The sulfur carrier protein ThiS, from bacteria, poses a mixed chemical problem. The site combines aromatic and aliphatic side chains on strands, a more polar patch of helix and loop, and a C-terminal tail whose final glycines offer only backbone. An antibody Fv must cover the nonpolar parts without leaving buried polar groups unpaired. All structures and outcomes described here were computed, and none was measured in an assay.

Target sequence: MEVTVKLFASLGKYLPPGAKRNETVMEIADDVSVDQLITQLNLPRELTHLVLINGIYIEPEKREKTTFSPGDEFAVFPPIAGG

Starting Fv: VH: QVQLLQSGAELVRPGASVTLSCKASGYTFTDYNIHWVKQTPVRGLDWIGAFNIKYNVPASNQKVKGRAILTADKSSSTAYMELRSLTSEDSAVYYCTRSTMFRGGDVWGTGTTVTVSS VL: DVLMTQTPLSLPVSLGGQASISCRSSQSLLDYDGDNLLEWYLQKPGQSPKLLIYKASNRLSGVPDRFSGSGSGTDFTLKISRVETEDLGVYYCFQLFDDPLTFGGGTKLEIK

Backbone model:
Amino acid sequence: MEVTVKLFASLGKYLPPGAKRNETVMEIADDVSVDQLITQLNLPRELTHLVLINGIYIEPEKREKTTFSPGDEFAVFPPIAGG
Amino acid sequence: QVQLLQSGAELVRPGASVTLSCKASGYTFTDYNIHWVKQTPVRGLDWIGAFNIKYNVPASNQKVKGRAILTADKSSSTAYMELRSLTSEDSAVYYCTRSTMFRGGDVWGTGTTVTVSS
Amino acid sequence: DVLMTQTPLSLPVSLGGQASISCRSSQSLLDYDGDNLLEWYLQKPGQSPKLLIYKASNRLSGVPDRFSGSGSGTDFTLKISRVETEDLGVYYCFQLFDDPLTFGGGTKLEIK
């Protein structure tokens, strides 16, 4: 399935090659969790302050069990972003 | 008029805790993050952490992790910082300031002086 | 942590003169949208800091045009033309690019 990945500020360095600005479309397996996608992107857990799917905050304790739907928008924000 | 009104000066003993407040008025509280900044004559300004009001998500400088607890109460439009296990190095002026995704502290609180003294 | 180095530490100026303050970061502050996540603040004696410049070069509404910010990446400058007494105080740069957020050490603008 395809998921749009957006990484803001310094987190943009974790986007794969071919990203346009702060985002890219990624192909992921159907059973990949939020936690597994964070690992696949090589995002340090200490940098995952605000993690959203389609504007909905995903709490750290829910990330292992939360999976994606086709066309979902996955976004990770630094501490300064507010809305 | 957009304002951040901070609580009054604190005189506390080493090992104690203190809770500082930052009451917002004149704007939609949930549209902004609140940041906390420490100031001393020697070190100048140090970022302590931020609290995302909309999502109720804290972030703090690793140097104060576990000692600084950031919260907010949407119903009173008030942000809080609790500092635990105080030492003399925590004696400082503490500011709150609001931010958006696009810019930092366009409005600052008045500051709260904390004095840690035996 | 991103280290922010300001120079000079103290800057004496004549009224009506020009001041130039440097801020250098240990890593680039240019984000992937093309914005430099760098701000300038002034703290006057006995007051809270006030935002002057955001995204390296944008003046906050109400800031006089004698304040101008420039630079990109790791090297930034704040220039103040026609210095007035109300401009005196300590200037700080601040980066919002990487966690933890960090300030420069400050530059005190004072009268010769």
């Amino acid at each position: 399935m395809e998921v749009t990945v957006k990484l803001f500020a310094s987190l943009g360095k974790y986007l794969p090659p071919g990203a346009k600005r702060n985002e890219t479309v990624m192909e992921i397996a159907d059973d990949v969790s939020v936690d597994q996608l964070i690992t696949q992107l090589n995002l340090p857990r200490e940098l995952t302050h605000l993690v959203l799917i389609n504007g909905i905050y995903i709490e750290p304790e829910k990330r292992e069990k939360t999976t994606f739907s086709p066309g979902d928008e996955f976004a990770v924000f630094p501490p300064i972003a507010g809305g | 008029q957009v304002q951040l009104l901070q609580s009054g000066a604190e005189l506390v003993r080493p090992g104690a805790s203190v809770t500082l407040s930052c009451k917002a008025s004149g704007y939609t509280f949930t549209d902004y993050n609140i940041h906390w900044v420490k100031q001393t004559p020697v070190r100048g300004l140090d970022w302590i952490g931020a609290f995302n009001i909309k999502y109720n998500v804290p972030a703090s400088n690793q140097k104060v992790k576990g000692r600084a607890i950031l919260t907010a109460d949407k119903s009173s439009s008030t942000a809080y910082m609790e500092l635990r296990s105080l030492t003399s190095e925590d004696s400082a002026v503490y500011y709150c300031t609001r931010s958006t995704m696009f810019r930092g502290g366009d409005v600052w609180g008045t500051g709260t002086t904390v004095t840690v003294s035996s | 942590d991103v280290l922010m180095t300001q120079t000079p530490l103290s800057l004496p100026v004549s009224l009506g003169g020009q001041a130039s303050i440097s801020c250098r970061s240990s890593q680039s502050l240019l984000d992937y949208d093309g914005d430099n996540l760098l701000e300038w603040y002034l703290q006057k004696p006995g007051q809270s800091p006030k935002l002057l410049i955001y995204k390296a070069s944008n003046r906050l509404s109400g800031v006089p045009d004698r304040f101008s910010g420039s630079g990109s990446g790791t090297d930034f400058t704040l220039k103040i033309s026609r210095v007035e007494t109300e401009d005196l105080g300590v200037y700080y740069c601040f980066q919002l690019f990487d966690d933890p957020l960090t300030f420069g050490g400050g530059t005190k603008l004072e009268i010769k």

Binder residues carry H: or L: for the heavy or light chain and are numbered sequentially along each chain. Residues without a prefix belong to ThiS.

## Variant 1: L:L101M

The CDR-L3 replacement L:L101M scored level with the starting design, which remained the running best. Leucine had no consistent target contact, whereas methionine reached Ile80 in the tail. Meanwhile, H:Asn33 and H:Asn52 lost their hydrogen bonds to the backbone of Pro79 and Ala81, respectively, possibly cancelling the gain.

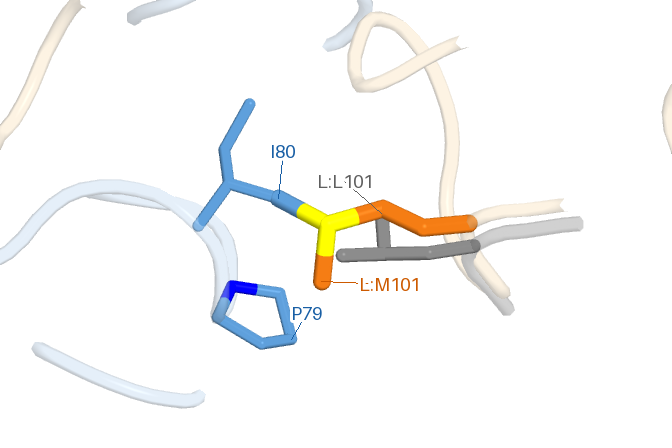
L:L101M beside Pro79 and Ile80, with the old side chain gray, the new one orange and target residues blue. Each close-up shows one of several predicted models, with close polar atoms joined by dashes; only those that persist from model to model count as bonds in the text.

## Variant 2: L:F97V

With L:F97V in CDR-L3, the modelled interface deteriorated sharply. Phenylalanine had rested against Ala9 and Ser10 while its backbone hydrogen-bonded to Ser10. Valine kept only part of that bonding and none of the packing, and the heavy chain lost hydrogen bonds to the tail. The broad ring probably helped seat the loop against these small residues.

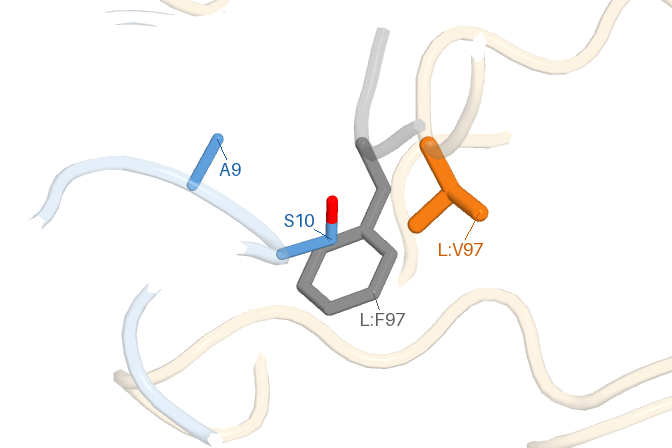
L:F97V beside Ala9 and Ser10.

## Variant 3: H:S99E, L:L96V, L:F97L

The calculation strongly disfavored H:S99E, L:L96V and L:F97L together. Previously, H:Ser99 had grazed Ile80, L:Leu96 had packed against it, and L:Phe97 had covered Ala9 and Ser10. The variant could not be placed reliably on the target, so its contacts were unknown. A charge near Ile80 or the loss of nonpolar bulk could each have contributed.

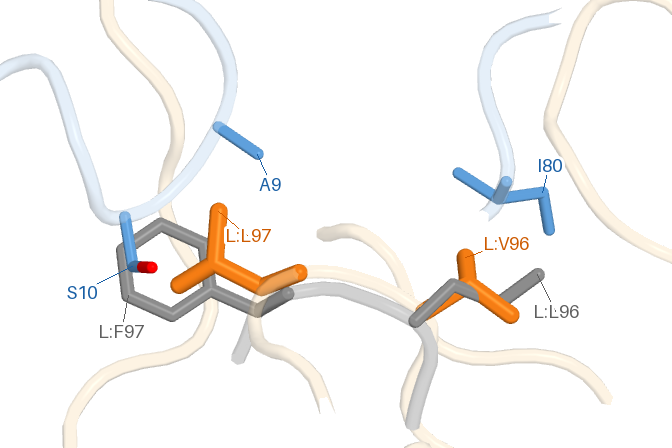
L:F97L and L:L96V laid onto the earlier design's pose, with Ala9, Ser10 and Ile80.

## Variant 4: L:D99K

L:D99K in CDR-L3 was predicted to be damaging. Lysine preserved the aspartate's contact with Pro79 but not its hydrogen bond to His49, and H:Asn33 and H:Asn52 stopped bonding to Ala81. A long, positively charged side chain may have fitted poorly beside these histidine and proline rings.

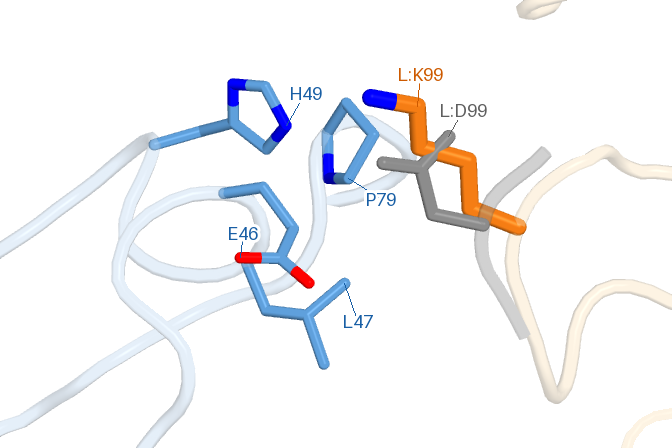
L:D99K with Glu46, Leu47, His49 and Pro79.

## Variant 5: H:D31S, H:N33Q, L:Y32E

Combining H:D31S, H:N33Q and L:Y32E weakened the modelled interaction. H:Asn33 had hydrogen-bonded to the backbone from Pro79 through Ala81, but the longer glutamine only brushed the tail. Glutamate in place of L:Tyr32 reached Arg21 but gave up both packing and hydrogen bonding with Lys13. The replacement of H:Asp31 removed only a marginal contact with Gly82. With losses at both ends of the site, no single cause could be assigned.

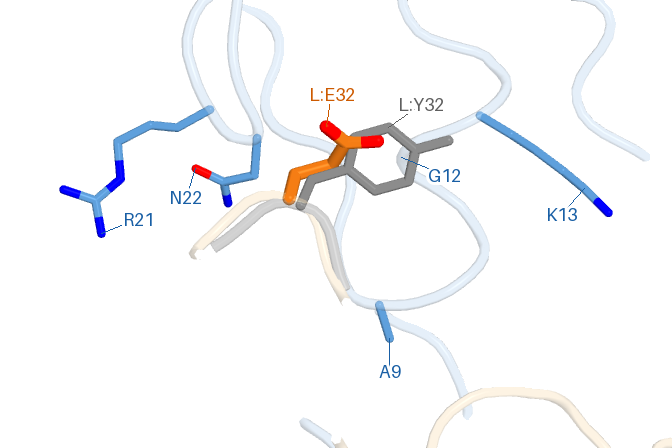
L:Y32E with Gly12, Lys13, Arg21 and Asn22.

## Variant 6: H:Y55M

In CDR-H2, H:Y55M scored below the running best. Tyrosine had spanned Leu50, Leu52 and Tyr57 and hydrogen-bonded to the Gly55 backbone, while methionine retained only Leu50. This patch appeared to suit a flat ring with a polar tip better than a flexible nonpolar chain.

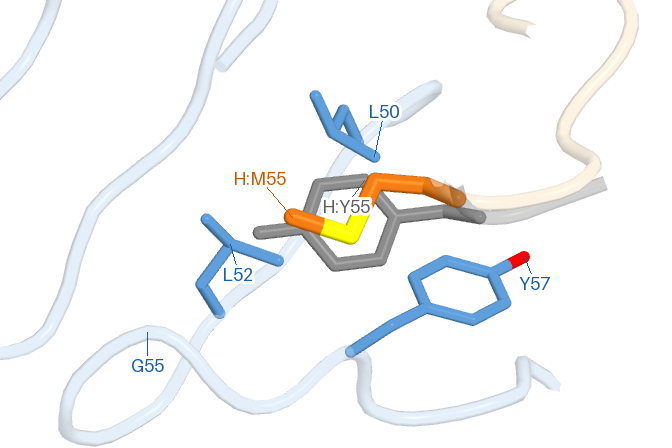
H:Y55M with Leu50, Leu52, Gly55 and Tyr57.

## Variant 7: H:D31F, H:N52K, L:L37Y

H:D31F, H:N52K and L:L37Y were jointly predicted to be severely damaging. The original residues had lightly touched Gly82, hydrogen-bonded to Ala81 and packed against Ala9, respectively. Every replacement was larger, so crowding was plausible, but no dependable model of the complex emerged to show it.

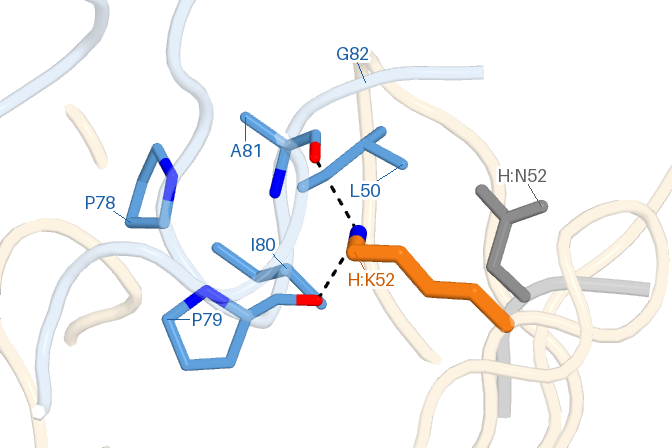
H:N52K with Leu50 and the tail from Pro78 to Gly82.

## Variant 8: H:D31S, H:S99A, L:L37I

The modelled interface deteriorated with H:D31S, H:S99A and L:L37I. H:Ser31 stayed peripheral, and H:Ala99 lost the serine's faint contact with Ile80. L:Ile37 no longer met Ala9 as leucine had, and L:Tyr32 lost its hydrogen bond to Lys13. A looser CDR-L1 was a possible explanation, although the replacements were not separated.

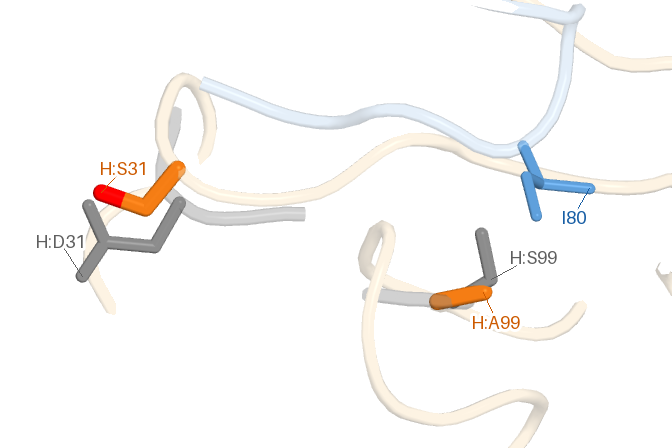
H:D31S and H:S99A with Ile80.

## Variant 9: H:V57L, H:G104F, L:L96I

H:V57L, H:G104F and L:L96I were predicted to be tolerated, without displacing the running best. H:Leu57 added His49 and Leu50 to the valine's contact with Tyr57, H:Phe104 found no lasting partner, and L:Ile96 drew back from Ile80. Hydrogen bonds to Pro79, Ala81 and Lys13 were lost elsewhere, perhaps offsetting the added packing.

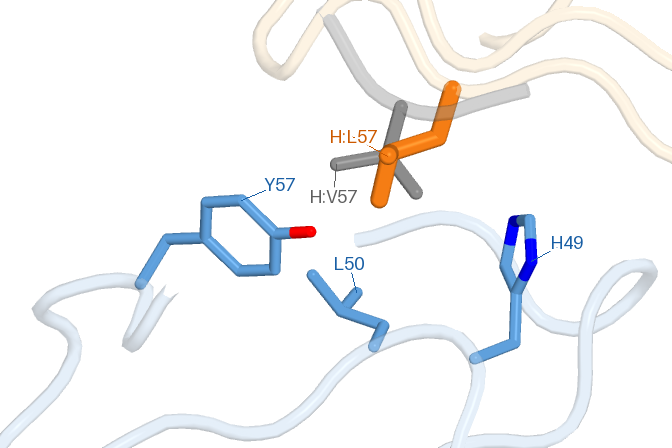
H:V57L with His49, Leu50 and Tyr57.

## Variant 10: H:T100V, L:L96I, L:D99P

With H:T100V, L:L96I and L:D99P, the modelled interface improved, and all three were carried forward in the new running best. L:Pro99 traded the aspartate's hydrogen bond to His49 for broader packing along Pro78, Pro79 and Ile80. H:Val100 and L:Ile96 each touched Ile80 less than their predecessors, and H:Asn33 lost its bonds to Pro79 and Ile80. Proline's rigid, nonpolar ring plausibly matched this stretch of tail, but its contribution was not isolated.

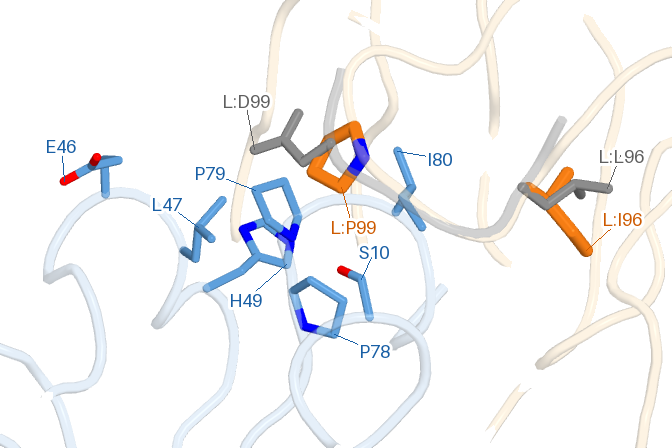
L:D99P and L:L96I with His49, Pro78, Pro79 and Ile80.

## Variant 11: H:M101F

H:M101F in CDR-H3 left the modelled interaction essentially unchanged and was not kept. Methionine had leaned on Phe77, and phenylalanine also reached Phe8 and Gly83. The contacts did not explain why wider coverage brought no benefit.

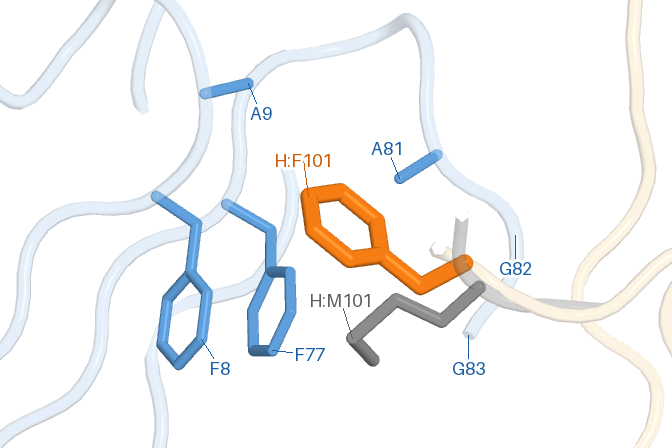
H:M101F with Phe8, Phe77 and Gly83.

## Variant 12: L:L101M

Applied to the current running best, L:L101M was favored by the calculation and carried forward. Leucine now touched Ile80, but methionine extended to Ala81 as well, and L:Ile96 also gained contact with Ala81. Unlike in variant 1, no hydrogen bonds were lost, which may explain why the longer, flexible side chain helped here.

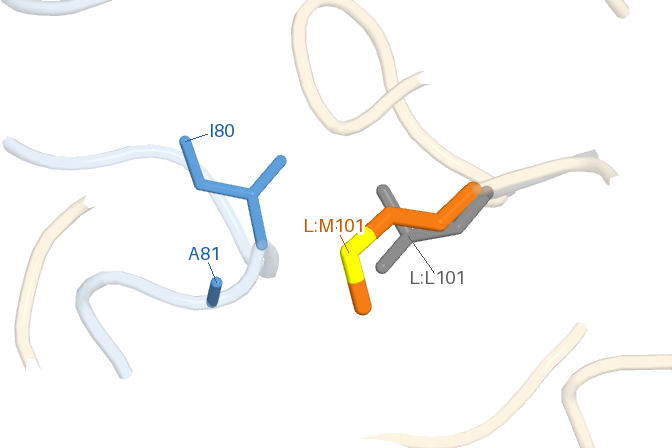
L:L101M with Ile80 and Ala81.

## Variant 13: H:V100T, L:P99D, L:M101L

The reversions H:V100T, L:P99D and L:M101L scored below the running best. L:Asp99 only grazed Pro79, L:Leu101 lost Ala81, and H:Thr100 remained marginal. H:Asn33 recovered its hydrogen bonds to Pro79 and Ile80, which suggested that these were worth less than the nonpolar packing surrendered.

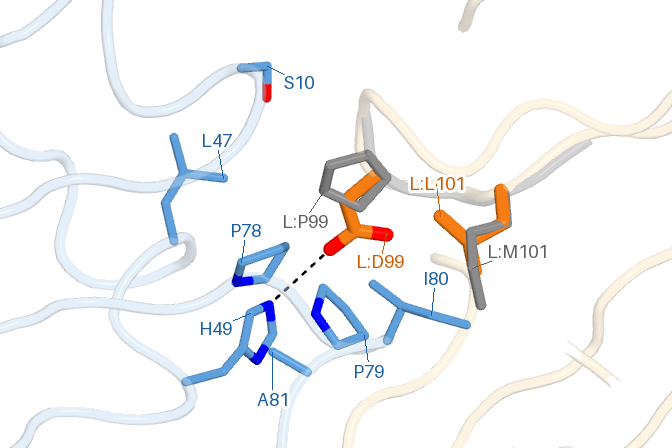
L:P99D and L:M101L with His49 and the tail from Pro78 to Ala81.

## Variant 14: H:N33S, H:I53V, H:N56G

The calculation was indifferent to the combination of H:N33S, H:I53V and H:N56G, so the running best stood. H:Ser33 packed against Gly82 and hydrogen-bonded to its backbone, where asparagine had only skimmed the tail. Neither CDR-H2 position engaged the target consistently before or after. A bond to a presumably mobile terminus may have added little.

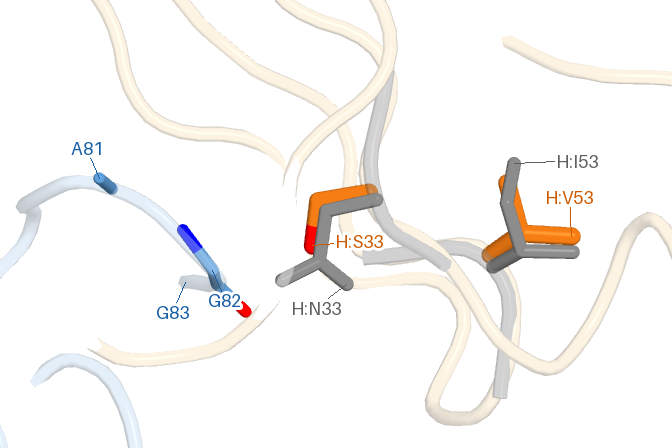
H:N33S and H:I53V with Ala81, Gly82 and Gly83.

## Variant 15: L:F97I

L:F97I made the modelled interaction much weaker. Isoleucine scarcely met Ala9 and Ser10 and lost the hydrogen bonding to Ser10. The L:Tyr32 bond to Lys13 and the L:Asp33 salt bridge with Arg21 also disappeared. As with valine, an aliphatic side chain seemed unable to support the surrounding interface as the ring had.

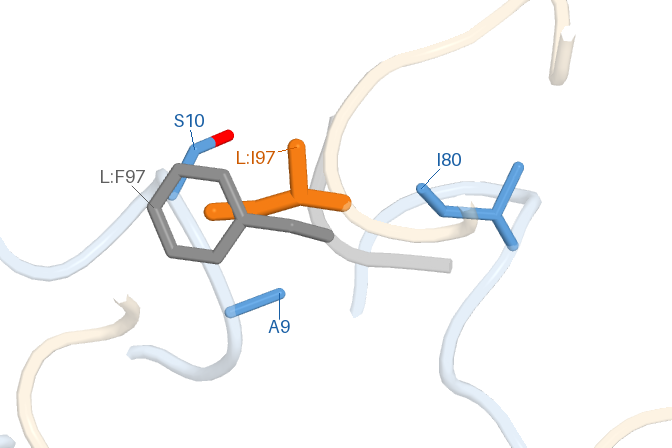
L:F97I with Ala9, Ser10 and Ile80.

## The resulting design

Variant 12 was the overall best, carrying H:T100V, L:L96I, L:D99P and L:L101M. It scored above the starting design, and its interface was predicted with moderate confidence.

Final Fv: VH: QVQLLQSGAELVRPGASVTLSCKASGYTFTDYNIHWVKQTPVRGLDWIGAFNIKYNVPASNQKVKGRAILTADKSSSTAYMELRSLTSEDSAVYYCTRSVMFRGGDVWGTGTTVTVSS VL: DVLMTQTPLSLPVSLGGQASISCRSSQSLLDYDGDNLLEWYLQKPGQSPKLLIYKASNRLSGVPDRFSGSGSGTDFTLKISRVETEDLGVYYCFQIFDPPMTFGGGTKLEIK

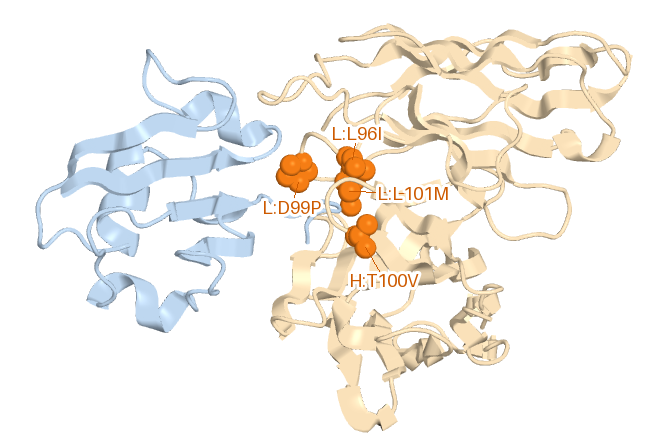
The final complex, with ThiS pale blue, the binder pale orange and side chains that differ from the start as orange spheres.

## What the predictions favored

The clearest preferences were for aromatic residues: L:Phe97 against Ala9 and Ser10, and H:Tyr55 across Leu50, Leu52 and Tyr57, with a hydrogen bond to Gly55. Along the tail from Pro78 to Ala81, the predictions favored nonpolar packing, supplied by L:Pro99 and L:Met101, even at the expense of backbone hydrogen bonds. The methionine helped only after the other retained replacements were in place. The best model also kept L:Tyr32 at Lys13, L:Asp33 paired with Arg21 and L:Leu37 against Ala9, although none of these was tested alone.

The calculations argued against aliphatic replacements for L:Phe97 or H:Tyr55, against lysine at light-chain position 99, and against enlarging H:Asp31, H:Asn52 and L:Leu37 together. Extra contact near Phe8, Leu50 or the terminal glycines was tolerated but brought no predicted advantage in the variants that scored level.